Q: What surface does this minibinder cover on its target, a CheW-like domain-containing protein from Cyanobacteriota?

Target: MTSVLVSRSLPPLVKPVLKAVVFSIAGYRLALPMESVLRVVNAPPEMSASSAPQERSGMVELIHLGHLAIAVLNLYPHLSLKQSISRSVGASQGESQQGQFLVVTKVGGEICAIRVDTPPDLIELDASTIRQIPAPYQQNHPLSIASRVAVLPQGKATLAIFVLDMERVLRVIKD

Starting binder: SEEGFRRMFRGLVRMLRRQGMPVSDEDLRRIDSMSIEEMLEFWARVIEEARRRGHPDADWFEVLYRNLLEDAENQ

Modelled complex:
């Protein structure tokens, strides 16, 4: 019996998407790729003693999750270098939960957490909506921690979600 | 500072040119003498032109404009 060389029809092209965990910090809508996020936890009570984390001295704090000690990164001082785009709209709605959640992420084999203001949400972002952050924003600007942005039309408005680059985040923390 | 804003703005306008928008060498030189308001007006005209051409990045240029407006308000 001769085997039939049947060219199997290719499956439909999968629409390229970025599965992203989206959250807010200081009025910015930010994201991490889903595959880099290990879990989300409530910030421990001792971290929540202040509703507004201290500038610079509060940028890194150690916590234990079980037997594992991890660094918690506070991006508020960096993102507050200037007033946020959502200052007139989002600031009044997001303030009650400032820094109440930790997004535990893995970067280059290391585990750390990011202190965030809203419960993260999983969203699929079409790759076609993603743009690179321009070079002028790479130094001394709140957006210097992002490499990409998802630009989503929303009726007559445009929604922007900034995708964090953890290498850039770590560079800002080191400074 | 206004000089910091101008430096950032000039870099962004160079990016517009790399994305195919019609930015001349004269336009780049004129940035040195523009007020912040004139710089914002220039960018707004770029957005209008991008939309007229159907440029795929027109919405992205609008996001950048909103950032520029916020930056200008902090000057």
């Amino acid at each position: 019996m001769t085997s039939v060389l049947v060219s199997r029809s290719l499956p439909p092209l999968v629409k390229p998407v970025l599965k992203a965990v989206v959250f807010s910090i200081a009025g910015y809508r930010l994201a991490l790729p889903m595959e880099s996020v290990l879990r989300v936890v409530n910030a421990p009570p001792e971290m929540s003693a202040s509703s507004a984390p201290q500038e610079r001295s509060g940028m890194v704090e150690l916590i234990h999750l079980g037997h594992l000690a991890i660094a918690v990164l506070n991006l508020y001082p960096h993102l507050s270098l200037k007033q946020s785009i959502s200052r007139s709209v989002g600031a009044s709605q997001g303030e009650s939960q400032q820094g109440q959640f930790l997004v535990v992420t893995k970067v280059g084999g290391e585990i750390c957490a990011i202190r965030v203001d809203t419960p993260p949400d999983l969203i699929e972002l079409d790759a076609s909506t993603i743009r690179q952050i321009p070079a002028p924003y790479q130094q001394n600007h709140p957006l210097s921690i992002a490499s990409r942005v998802a630009v989503l039309p929303q009726g007559k408005a445009t929604l922007a979600i900034f995708v964090l680059d953890m290498e850039r985040v770590l560079r800002v923390i080191k400074d | 500072s206004e000089e910091g804003f101008r430096r950032m703005f000039r870099g962004l306008v160079r990016m517009l040119r790399r994305q195919g928008m019609p930015v001349s060498d004269e336009d780049l030189r004129r940035i040195d003498s523009m007020s912040i308001e004139e710089m914002l007006e220039f960018w707004a005209r770029v957005i209008e032109e991008a939309r007229r051409r159907g440029h795929p990045d027109a919405d992205w240029f609008e996001v950048l404009y909103r950032n520029l407006l916020e930056d200008a308000e902090n000057q």

A: A largely nonpolar patch of strands, a loop and a helix, including target Pro134, Pro136, Tyr137 and Val151, with charged Arg131 alongside. The binder meets it mainly through its first and fourth helices. All structures and binding outcomes here are computed predictions, not measurements.

Q: What does alanine in place of Glu70, in the binder's fourth helix, do?

A: Predicted affinity increases. Glutamate only grazes target Gln83, whereas alanine rests against target Lys82, though that contact alone may not explain the gain. This candidate becomes the baseline, the design on which substitutions are made and judged.

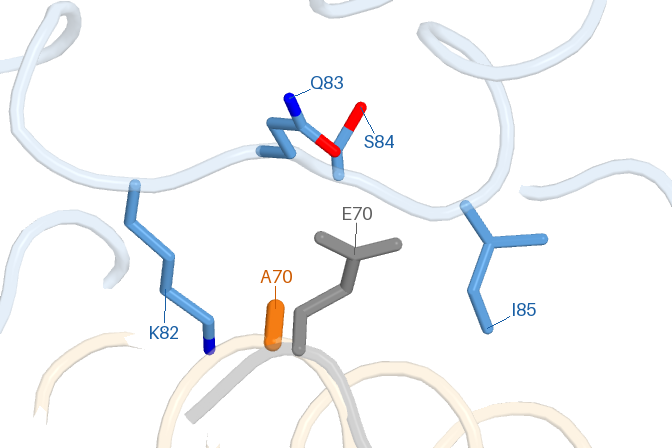
Alanine in place of binder Glu70 near target Lys82 and Gln83, with the old side chain gray, the new one orange and target residues blue. Each close-up shows one of several predicted models, with close polar atoms joined by dashes; only those that persist from model to model count as bonds in the text.

Q: What about phenylalanine in place of Trp60, in the same helix?

A: It increases predicted affinity and is carried forward. Tryptophan lies against target Arg131, Pro134 and Val151; phenylalanine keeps these and adds Val149. The smaller, wholly nonpolar ring probably settles better against the valines.

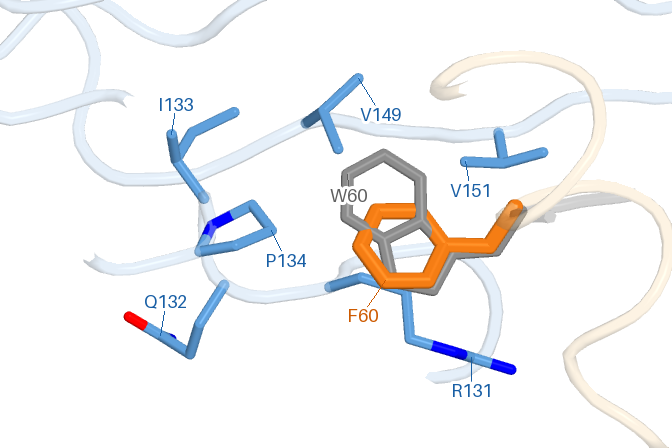
Phenylalanine in place of binder Trp60, beside target Arg131, Pro134, Val149 and Val151.

Q: And serine in place of Ala70?

A: Predicted affinity decreases sharply, so alanine stays. Alanine brushes target Ser84 in this baseline, while serine finds no lasting partner. Binder Pro56 and Asp57 lose contacts with target Arg131, though binder Asn67 gains target His141. The small local change doesn't explain so large a loss.

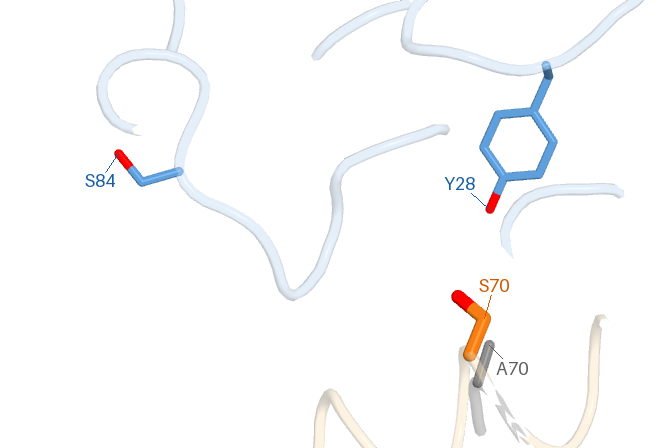
Serine in place of binder Ala70, near target Tyr28 and Ser84.

Q: How about tryptophan in place of Met15, in the first helix, together with glutamate in place of Ala70?

A: The pair increases predicted affinity, and both enter the baseline. Tryptophan leans on target Pro134, which methionine hardly reaches. The restored glutamate hydrogen-bonds to target Tyr28 and lies against Lys82. Binder Asn67 and Leu68 gain backbone hydrogen bonds to target Tyr137, while some contacts with target Arg131, Pro134 and His141 disappear. Aromatic rings often suit proline, but neither substitution can be credited alone.

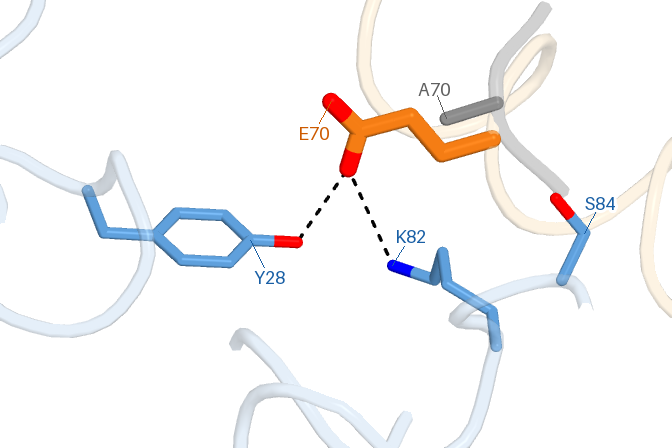
Glutamate in place of binder Ala70, with target Tyr28, Lys82 and Ser84.

Q: What happens with lysine in place of Leu64, in the fourth helix?

A: There is a large decrease in predicted affinity, and leucine is kept. Leucine nestles against target Pro134 and Tyr137, whereas the lysine candidate cannot be placed reliably on the target. Burying a charge against those rings is probably costly.

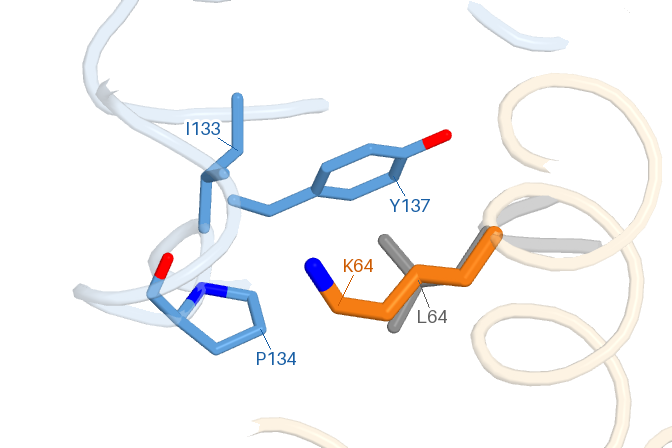
Lysine in place of binder Leu64, overlaid on the baseline's pose near target Ile133, Pro134 and Tyr137.

Q: And isoleucine in place of Met8, in the first helix, with alanine in place of Asp71, in the fourth?

A: Predicted affinity decreases, so neither is adopted. Methionine sits against target Tyr137, but isoleucine only skims Pro136 and Asn140. Alanine gives up aspartate's salt bridge to target Lys82 and hydrogen bond to Asn140. Either substitution could contribute.

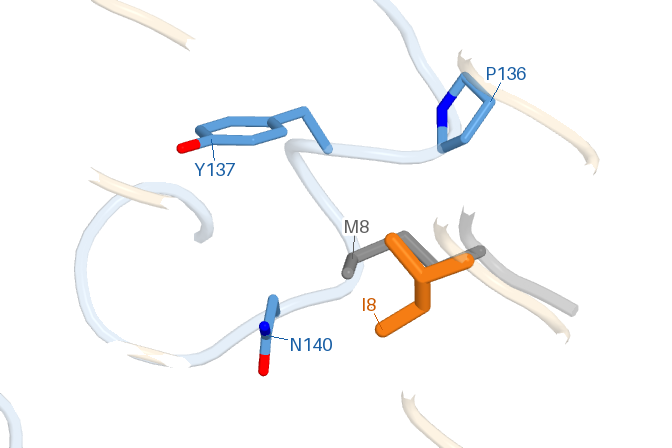
Isoleucine in place of binder Met8, near target Pro136, Tyr137 and Asn140.

Q: What does leucine in place of Arg66, in the fourth helix, do?

A: It decreases predicted affinity, and arginine remains. Arginine lies along target Thr158 and hydrogen-bonds to its backbone. Leucine makes no persistent contact, presumably because its side chain is shorter and has no hydrogen-bond donor.

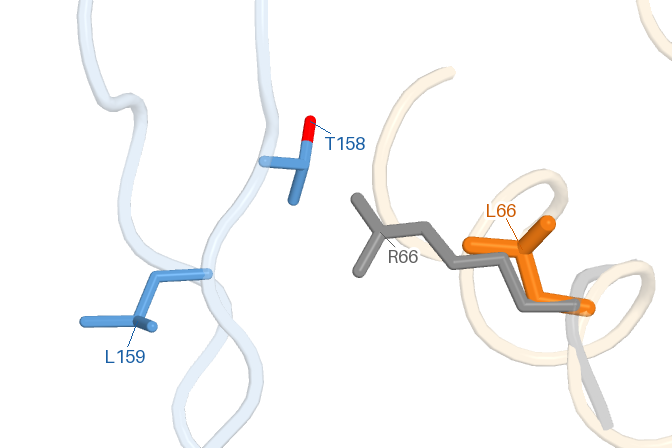
Leucine in place of binder Arg66, with target Thr158 and Leu159.

Q: How does serine in place of Asp71 fare?

A: Predicted affinity is about the same, and the baseline stands. The links to target Lys82 and Asn140 give way to a faint touch on His141, and binder Asn67 loses its backbone bond to target Tyr137. These polar interactions seem dispensable, perhaps because water competes for them.

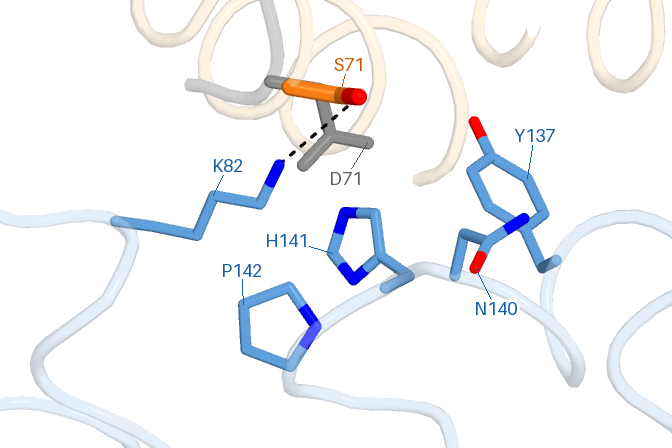
Serine in place of binder Asp71, near target Lys82, Asn140 and His141.

Q: What about leucine in place of Trp15, plus tyrosine in place of Glu70?

A: Together they decrease predicted affinity greatly, and both are dropped. Leucine still meets target Pro134 and tyrosine still meets Lys82, but the hydrogen bond to target Tyr28 is gone. So are the backbone bonds to target Tyr137 and binder Asp57's packing against target Arg131, although binder Phe60 regains target Pro134. The effects of the two substitutions can't be separated.

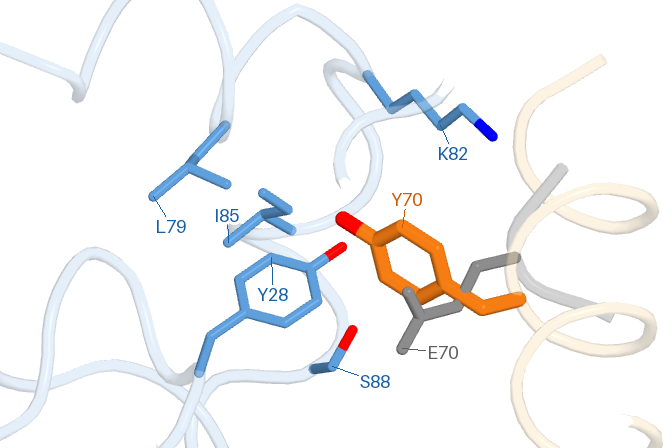
Tyrosine in place of binder Glu70, among target Tyr28, Leu79 and Lys82.

Q: And tyrosine in place of Phe60?

A: Predicted affinity decreases steeply, so phenylalanine stays. Tyrosine keeps target Arg131, Val149 and Val151 and even adds a hydrogen bond to the backbone of Gln132, but binder Asn67 and Leu68 lose contacts with target Tyr137. Like tryptophan, tyrosine is larger and more polar than phenylalanine, which this site appears to disfavor.

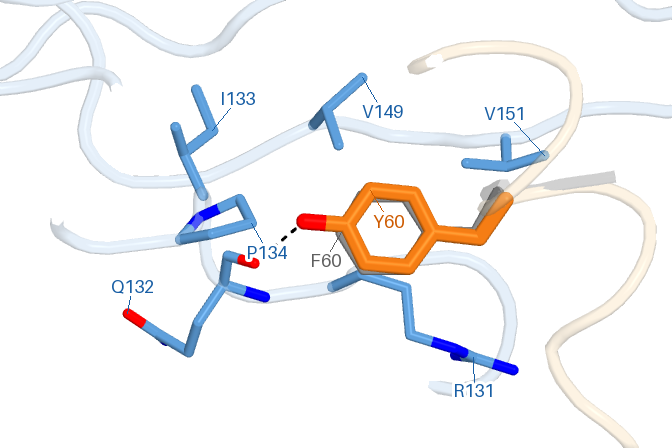
Tyrosine in place of binder Phe60, beside target Arg131, Gln132, Val149 and Val151.

Q: What comes of phenylalanine in place of Leu64?

A: A large decrease in predicted affinity, leaving the baseline as it is. The ring retains target Pro134 and Tyr137 and also reaches Ile133. However, binder Leu68 loses its hold on target Tyr137, and binder Asn67 trades its backbone bond there for another hydrogen bond. With the lysine result, this suggests that shape matters here as well as nonpolar character.

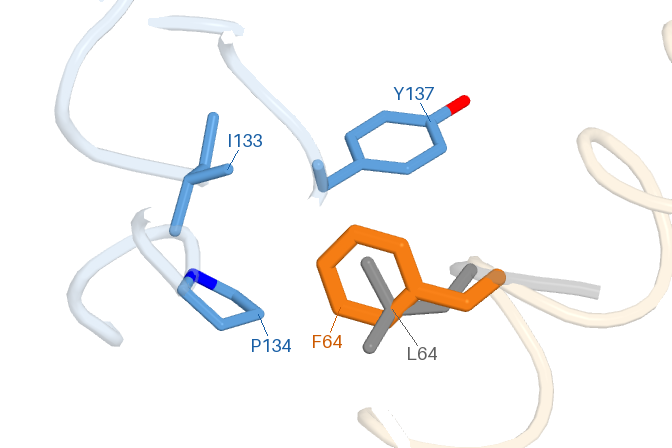
Phenylalanine in place of binder Leu64, with target Ile133, Pro134 and Tyr137.

Q: How about tryptophan in place of Pro56, in the loop before the fourth helix?

A: Predicted affinity decreases, and proline is retained. Proline only grazes target Arg131, and tryptophan finds no stable partner. The contacts explain little; proline's rigidity may help shape the loop.

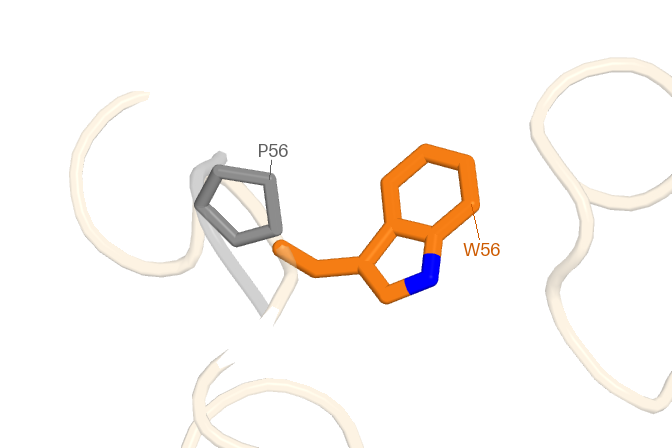
Tryptophan in place of binder Pro56, with no target residue close enough to draw.

Q: And isoleucine in place of Val63, in the fourth helix?

A: Predicted affinity hardly moves, so valine stays. Both touch target Val151 and Ala160, with isoleucine exchanging Phe162 for Thr158. Binder Glu70 gains a salt bridge to target Arg87, while binder Asn67 loses its backbone bond to target Tyr137. These strands seem to accept either branched side chain.

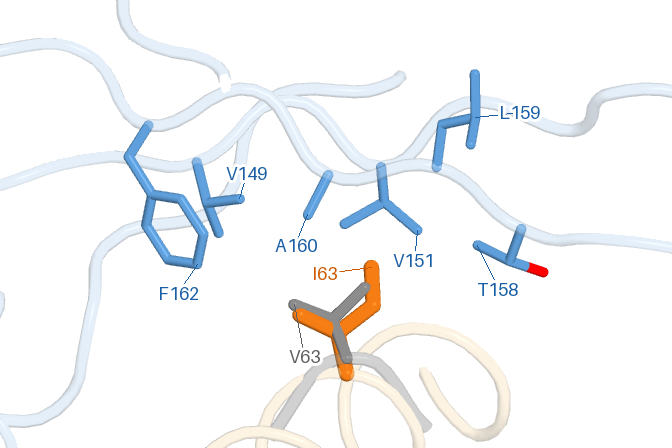
Isoleucine in place of binder Val63, near target Val151, Thr158, Ala160 and Phe162.

Q: What does phenylalanine in place of Met8 do?

A: Predicted affinity increases, and this candidate becomes the baseline. Where methionine meets only target Tyr137, phenylalanine contacts Pro136, Tyr137 and His141, plausibly because a flat ring suits that cluster of rings. Binder Phe60 regains target Pro134, and binder Asp71 and Asn74 hydrogen-bond to target His141 and the Lys82 backbone, respectively. Binder Asn67 and Leu68 lose their backbone bonds to target Tyr137, so those appear inessential.

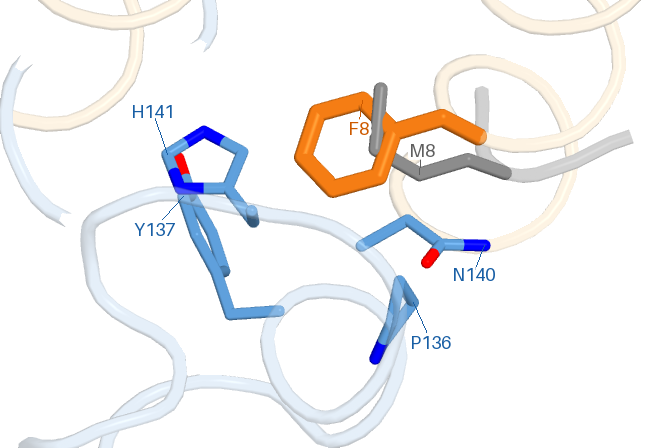
Phenylalanine in place of binder Met8, beside target Pro136, Tyr137 and His141.

Q: What about glutamate in place of Asp59, early in the fourth helix?

A: It leaves predicted affinity essentially unchanged and isn't adopted. Aspartate skims target Val151, Pro153 and Thr158. Glutamate settles against Pro153, and binder Glu62 gains a hydrogen bond to target Thr158, with no evident net benefit.

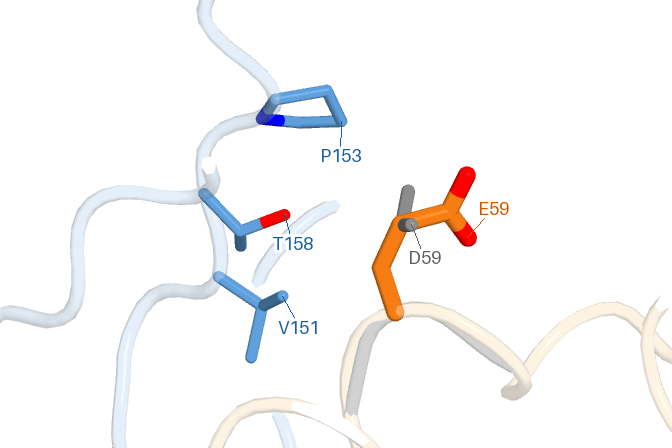
Glutamate in place of binder Asp59, near target Val151, Pro153 and Thr158.

Q: And lysine in place of Asn67, farther along that helix?

A: Predicted affinity holds about level, and asparagine remains. Asparagine lies against target Tyr137, whereas lysine reaches Leu143 and Phe162. Binder Asn74 meanwhile loses contacts with target Lys82 and Gln83, so gains and losses may cancel.

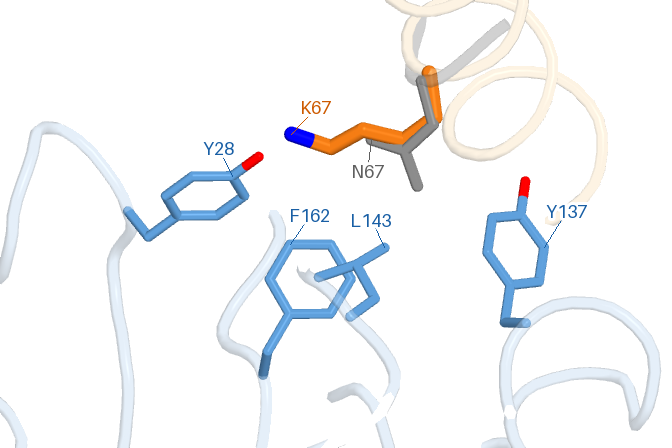
Lysine in place of binder Asn67, among target Tyr137, Leu143 and Phe162.

Q: How about phenylalanine in place of Gly11, in the first helix, with leucine in place of Asn74, in the fourth?

A: Predicted affinity decreases sharply, and neither is kept. Phenylalanine presses on target Pro136, which glycine scarcely reaches. Leucine stays against target Lys82 but loses asparagine's hydrogen bond to that backbone and its contact with Gln83. New contacts elsewhere, with target Tyr28, Leu143 and Phe162, don't compensate. Crowding at position 11 or the lost bond could be responsible.

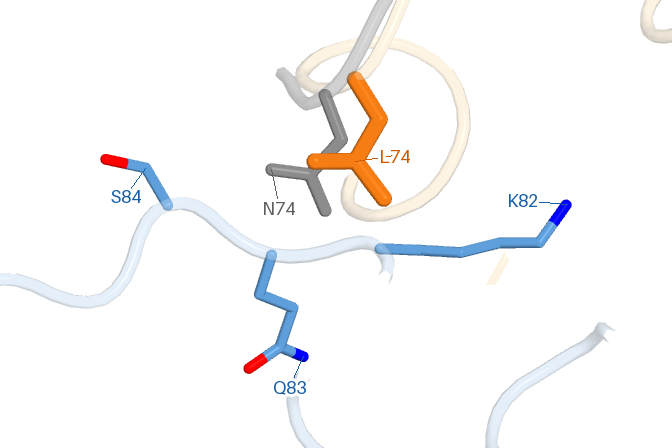
Leucine in place of binder Asn74, with target Lys82, Gln83 and Ser84.

Q: Which design is best overall?

A: The one with phenylalanine in place of Met8, tryptophan in place of Met15 and phenylalanine in place of Trp60, with position 70 back to glutamate. Its predicted affinity is far above that of the starting binder, and its interface is modelled with confidence.

Final binder: SEEGFRRFFRGLVRWLRRQGMPVSDEDLRRIDSMSIEEMLEFWARVIEEARRRGHPDADFFEVLYRNLLEDAENQ

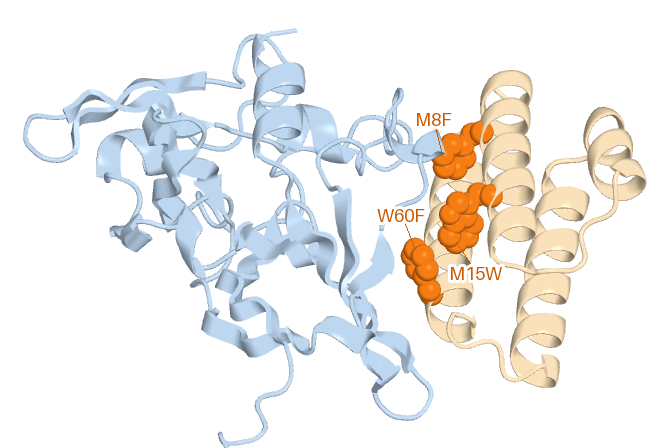
The final complex, with the target pale blue, the binder pale orange and side chains that differ from the start as orange spheres.

Q: So what does this target want from a binder?

A: The predictions favor closely fitted nonpolar side chains around target Pro134, Pro136 and Tyr137, supplied by binder Phe8, Leu12, Trp15 and Leu64, though Trp15 is never assessed alone. Over the target's strands, they favor phenylalanine at binder position 60 and valine or isoleucine at 63. At the edges, they favor binder Arg66 reaching the backbone of target Thr158. The best design also has a salt bridge from binder Asp57 to target Arg131 and a hydrogen bond from binder Asn74 to the backbone of target Lys82. Binder positions 59, 67 and 71 tolerate the polar alternatives tried.

The predictions disfavor lysine or phenylalanine at 64, larger and more polar rings at 60, leucine at 66, serine at 70 and tryptophan at 56. Fit in the nonpolar center appears to count for more than extra contacts.